# Mutations in a minibinder designed against a Rhizobium 2'-5' RNA ligase

Target, 2'-5' RNA ligase from Rhizobium: MDHAPHMPYGISLKSLNATASPVLELWDKAAAFEETASMRALNYPPHLTLAVYQEIDLDQLAEALDRVFRTCPAVTLSFSSIGHFENEFLVLWGRPNNGEQLFQLHAQLHREIDPTHCHEHYRPGNWVPHCTIATKIPMAKSQAAIGWANRNRMRFPVTFDAADCVRFPPVEILREIRLPCPTGQQKAPPIIGGAVHAENGRH

Starting minibinder: MDQRELMRRLAEFLERVRRRGDRRERFRFRIRVGGRTYTFTVSAEEAEVILEFLLWMGHPMTPESLIRYLRRFLR

Predicted complex (target, then binder):
Amino acid sequence: MDHAPHMPYGISLKSLNATASPVLELWDKAAAFEETASMRALNYPPHLTLAVYQEIDLDQLAEALDRVFRTCPAVTLSFSSIGHFENEFLVLWGRPNNGEQLFQLHAQLHREIDPTHCHEHYRPGNWVPHCTIATKIPMAKSQAAIGWANRNRMRFPVTFDAADCVRFPPVEILREIRLPCPTGQQKAPPIIGGAVHAENGRH
Amino acid sequence: MDQRELMRRLAEFLERVRRRGDRRERFRFRIRVGGRTYTFTVSAEEAEVILEFLLWMGHPMTPESLIRYLRRFLR
Repeated sequence: MDHAPHMPYGISLKSLNATASPVLELWDKAAAFEETASMRALNYPPHLTLAVYQEIDLDQLAEALDRVFRTCPAVTLSFSSIGHFENEFLVLWGRPNNGEQLFQLHAQLHREIDPTHCHEHYRPGNWVPHCTIATKIPMAKSQAAIGWANRNRMRFPVTFDAADCVRFPPVEILREIRLPCPTGQQKAPPIIGGAVHAENGRH
Repeated sequence: MDQRELMRRLAEFLERVRRRGDRRERFRFRIRVGGRTYTFTVSAEEAEVILEFLLWMGHPMTPESLIRYLRRFLR
């Protein structure tokens, strides 16, 4: 018998380092199309969500996080473009380039927790990896926002150096694992004047 | 109503509560799935939580997933 309310949970990669700064800049620029800066309001860093669970045993969730991420190195991704989802509001998001490591981590997570527990958008075969830029753009401003997004090349690497499980909303971090830089890797190249270069296909 | 209309109605409700300051106002809505109609009545605090979750998800959910989420707010 379960008397506790069910809480949505997420497993995310997040960036706690300076390579996230270009994403934070995009958040601030995209907020020009919003009444309030939706991503800043989360009080949560640039991230990429791997899974959402509407109902899950918390011990199972924590164990899966540990098994997948305890030995996982930091994940460096580059982005090819800014995509969008249309709902009542326009959502803008960075599209990561093909990340074999990213999809391997996603598959590993679904071996630890049966995909039937995961929200349909995050299941294998349905998942569209994304790094959100804005969530609350009115559709009246959608054409201008999409035009802006198309002019912004998101060609900079971001190093995701932590994984967590969270309860939301609001975002509450329940457990966090720091992901070490792989031996021989250096920090991401600096972003100068908005110019970026593509990730060279590591992993 | 579908999820897009729900989000619009939630946003309108929350703006109305903010302007008037009446925290006791409730929002009632209905979702039809598989020939069944589910009726929800939510406070401003609950409406805010629902809207923020739907914004996090971004992409519209199936009606079944939406009801699975919303049933936590049944009284």

All structures and binding outcomes were computed predictions rather than measurements.

## 1. V49Q

For the binder carrying V49Q, in helix 2, the predicted association was favored over that of the starting design. Valine had rested against target P169, whereas the longer glutamine reached target M7. Binder W56 also gained a hydrogen bond to target T49, although binder R72 left target H6 and P8, so the benefit may have reflected a wider adjustment. This mutant became the baseline.

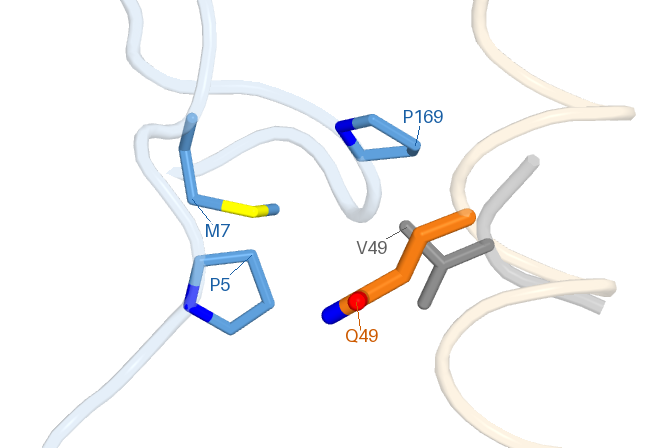
V49Q near target P5, M7 and P169, with the old side chain gray, the new one orange and target residues blue. In every panel, a dashed line is a polar contact in that particular model; the discussion ignores those that don't recur across predictions.

## 2. F53M/R72G

The F53M/R72G variant was predicted to bind far worse than the baseline, and no reliable complex emerged. F53, in helix 2, had lain against target P8, V52, H119 and F168, while R72, in helix 3, had formed a salt bridge with target E55. Losing either the ring or the charge could have been responsible.

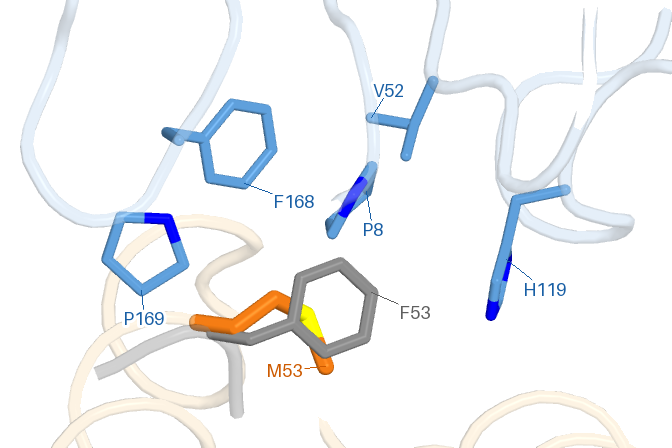
F53M with target P8, V52, H119, F168 and P169.

## 3. M61L

With M61L in the loop between helices 2 and 3, predicted binding fell sharply, leaving the binder's placement uncertain. Methionine had only grazed target H119, E120 and H121, so its contacts did not explain the loss.

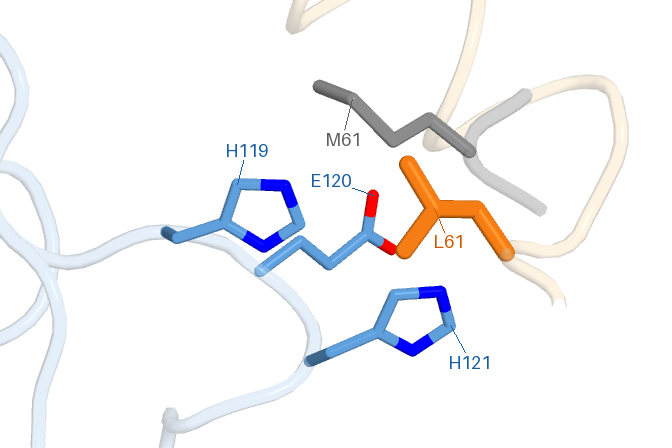
M61L beside target H119, E120 and H121.

## 4. E52D/P60W

E52D/P60W yielded a much looser predicted binder, with no dependable binding arrangement. E52, in helix 2, had formed a salt bridge with target K136, and the backbone of loop residue P60 had hydrogen-bonded to target H121. Aspartate may have been too short, or tryptophan may have reshaped the loop; the effects were not separated.

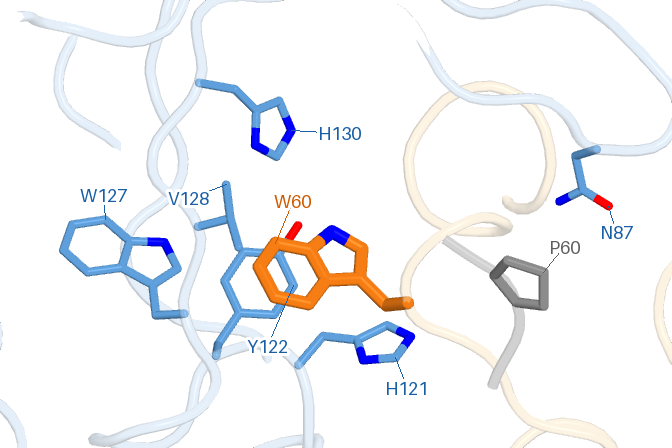
P60W overlaid on the earlier design's pose, near target N87, H121 and Y122.

## 5. Y69F/R75S

The binder with Y69F/R75S was expected to bind about as avidly as the baseline. In helix 3, F69 retained tyrosine's packing and backbone hydrogen bond with target Q54, suggesting that the hydroxyl was dispensable. The terminal residue exchanged a salt bridge with target E55 for a backbone hydrogen bond to target H6. Neither mutation was kept.

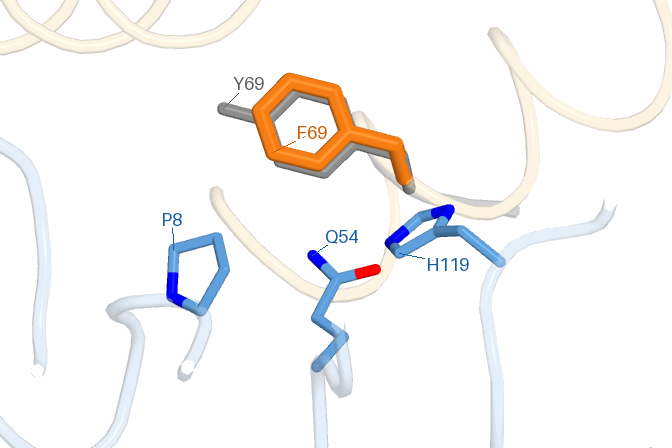
Y69F with target P8, Q54 and H119.

## 6. E46S/F73A

With E46S/F73A, the modelled association seemed to hold. E46, in helix 2, had lacked a steady partner, whereas serine touched target P5. In helix 3, A73 gave up phenylalanine's contact with P5 but formed a main-chain hydrogen bond with target H6. These changes may have offset each other, and the baseline was retained.

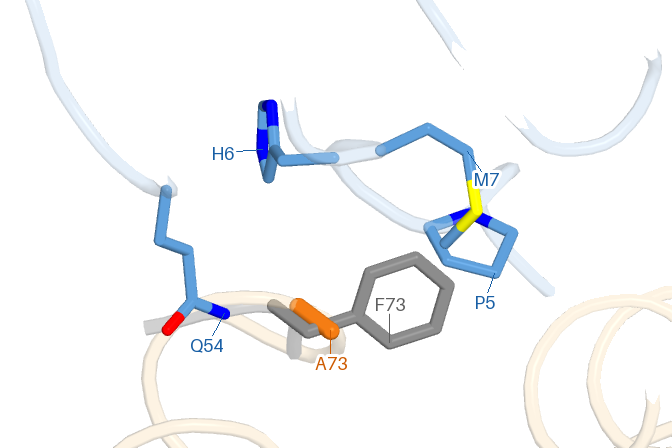
F73A near target P5, H6, M7 and Q54.

## 7. T62S/F73Y

For the binder carrying T62S/F73Y, the computed association was favored over the baseline's. Loop residue S62 preserved threonine's hydrogen bonds to target E120, while Y73 left target P5 and brushed M7. Binder R72 gained hydrogen bonds to the backbone of target H6 and Q54, possibly securing helix 3, although binder W56 lost its bond to target T49. Neither mutation could be credited alone, and both entered the baseline.

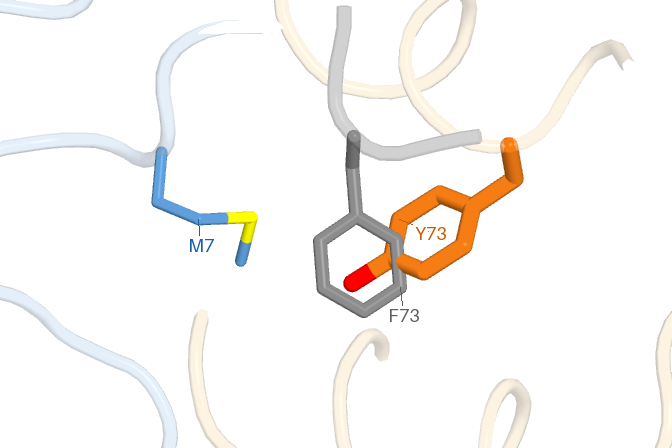
F73Y near target M7, with the old binder overlaid on the new pose.

## 8. F53Q

The F53Q variant was a far worse predicted binder than the baseline and could not be placed reliably. Phenylalanine had packed against target P8, F168 and P169. A polar amide was probably a poor match for these nonpolar rings.

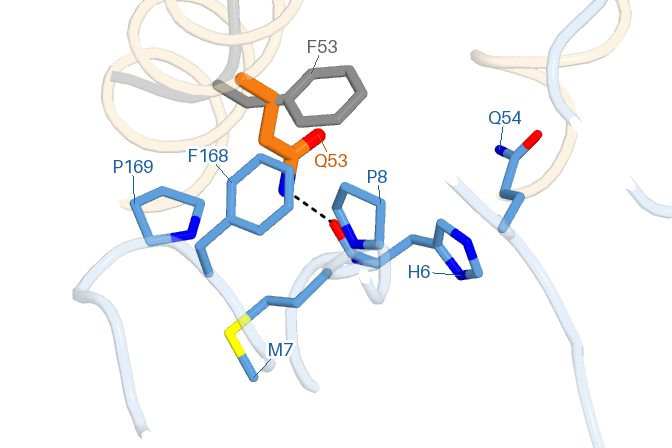
F53Q with target residues including P8, F168 and P169.

## 9. W56H

With W56H in helix 2, predicted binding dropped steeply. Tryptophan had nestled among target Y44, H47, F168 and V171, whereas histidine made only glancing contact with target Y122. The smaller, more polar ring apparently could not fill this largely aromatic site.

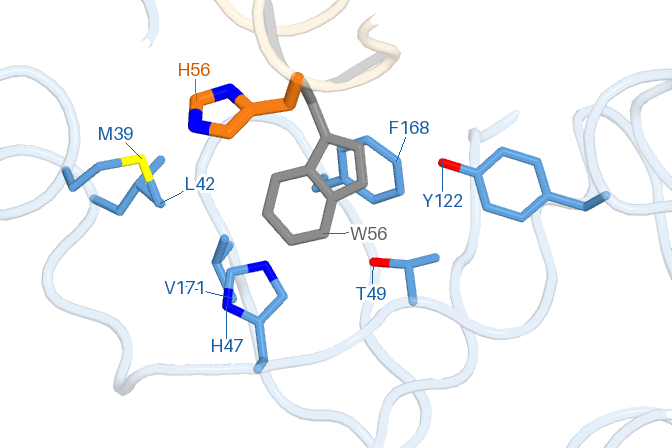
W56H with target residues including H47, Y122, F168 and V171.

## 10. S65Q

S65Q, in helix 3, yielded a much looser binder in the prediction. Serine had hydrogen-bonded to target E120 and, through a backbone interaction, to target Q54. Glutamine lay against target H119 and E120 but made neither bond, and binder R68 lost contact with Q54, suggesting that the longer side chain displaced the helix.

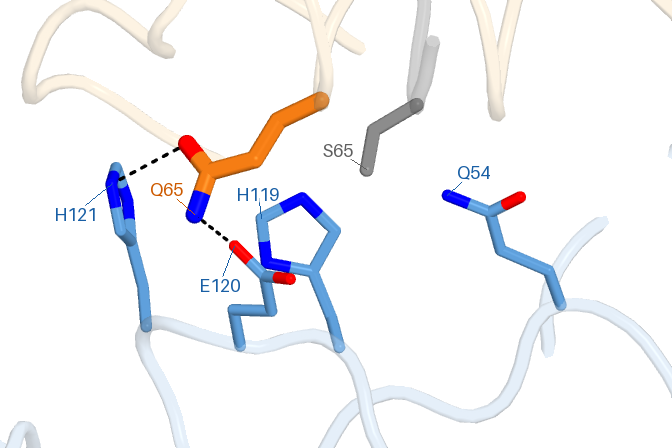
S65Q among target Q54, H119, E120 and H121.

## 11. S65Y

The binder with S65Y was expected to bind far less avidly than the baseline. Tyrosine leaned on target E120 and hydrogen-bonded to target R123, but serine's bonds were again lost, as were links from binder R68 and Y69 to target Q54. Both larger replacements thus pointed to a need for a small hydrogen-bonding residue.

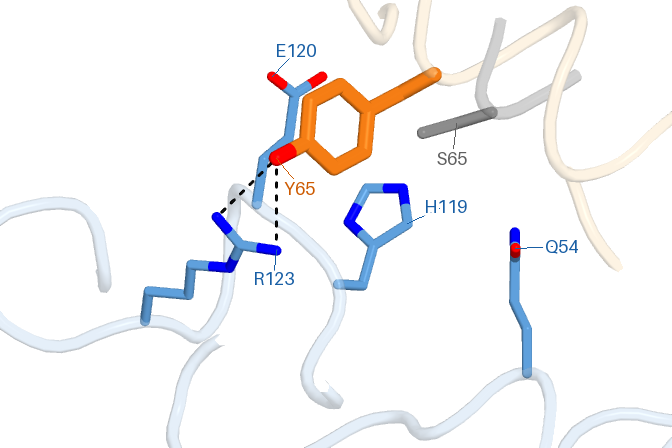
S65Y with target Q54, H119, E120 and R123.

## 12. A11F

With A11F in helix 1, the modelled association seemed to deteriorate greatly. Alanine had only skimmed target F89, while phenylalanine pressed against both E88 and F89. However, binder R4 and M7 lost contact with target N87 and E88, respectively, so the added bulk may have pushed the helix away.

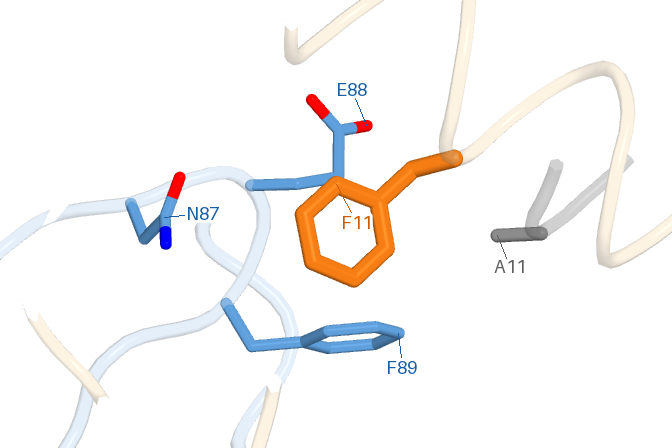
A11F near target N87, E88 and F89, with the old binder overlaid on the new pose.

## 13. F53V

For the binder carrying F53V, the predicted association was strongly disfavored relative to the baseline, and no convincing complex formed. Valine was nonpolar but probably too short to span target P8, F168 and P169. Together with the methionine and glutamine mutants, this suggested that the site needed a broad aromatic face.

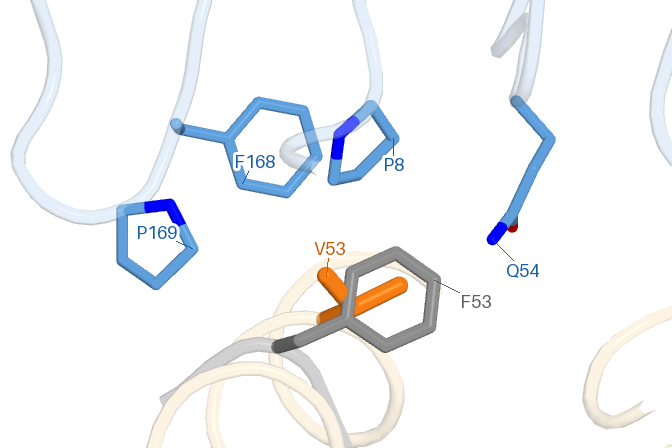
F53V with target P8, Q54, F168 and P169.

## 14. R72E

The R72E variant was predicted to bind worse than the baseline. Arginine had contacted target P5 and P8 and hydrogen-bonded to H6 and Q54. Glutamate still touched target H6 and Q54 but lacked those bonds, and it sat near target E55, where like charges probably repelled.

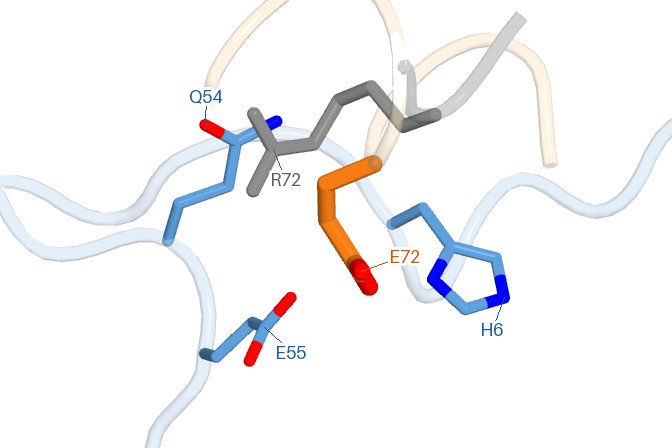
R72E near target H6, Q54 and E55, with the old binder overlaid on the new pose.

## 15. H59R

With H59R in the loop after helix 2, predicted binding rose. Arginine kept histidine's contacts with target F85 and H121, reached V128, and added hydrogen bonds to the backbone of H121 and N126. Its length and guanidinium donors probably suited these backbone carbonyls. The mutation joined the baseline.

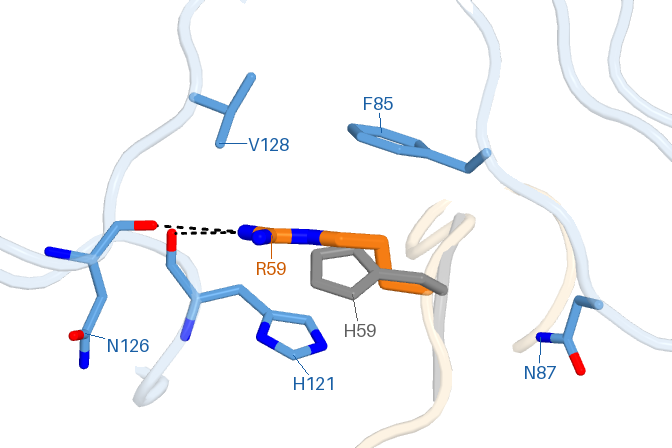
H59R with target F85, N87, H121, N126 and V128.

## 16. Q49F/R72I

Q49F/R72I yielded a looser predicted binder than the baseline. F49 settled against target P169, which glutamine had only grazed. I72 shifted from target P5, M7 and P8 to Q54 and E55, forfeiting arginine's hydrogen bond to H6. That loss echoed R72E, although the two mutations were not separated.

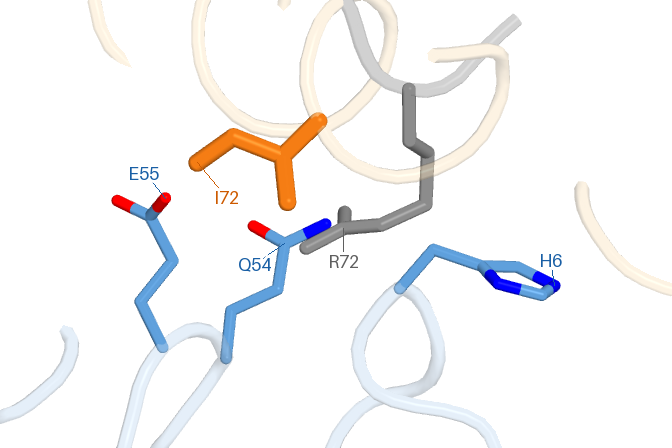
R72I near target H6, Q54 and E55, with the old binder overlaid on the new pose.

## Final design and target preferences

The best design, V49Q/H59R/T62S/F73Y, had a confidently modelled interface and was predicted to bind far better than the starting binder.

Final sequence: MDQRELMRRLAEFLERVRRRGDRRERFRFRIRVGGRTYTFTVSAEEAEQILEFLLWMGRPMSPESLIRYLRRYLR

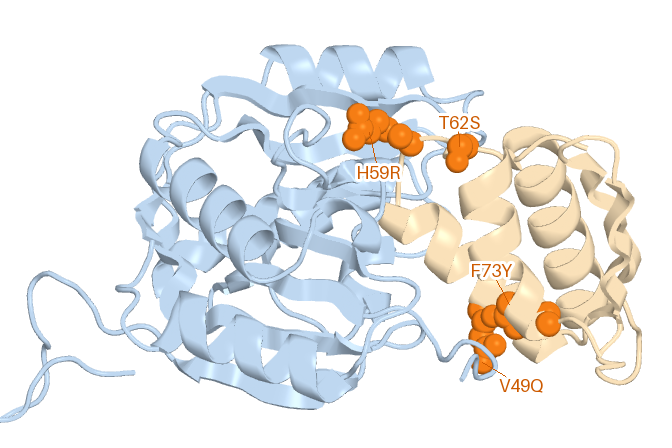
The final complex, with the target pale blue, the binder pale orange and side chains differing from the start as orange spheres.

The predictions favored large aromatics in binder helix 2: F53 against target P8, F168 and P169, and W56 among target L42, Y44, H47, F168 and V171. Around this core, they favored hydrogen bonding, with small hydroxyl residues at binder positions 62 and 65 facing target E120, and arginines at 59 and 72 reaching the target backbone. Glutamine was preferred to valine at binder position 49, and methionine to leucine at 61, for less clear reasons. Binder positions 46, 69, 73 and 75 tolerated change within paired mutations.

The predictions argued against shrinking binder F53 or W56, enlarging A11 or S65, placing a negative charge at 72, or combining E52D with P60W.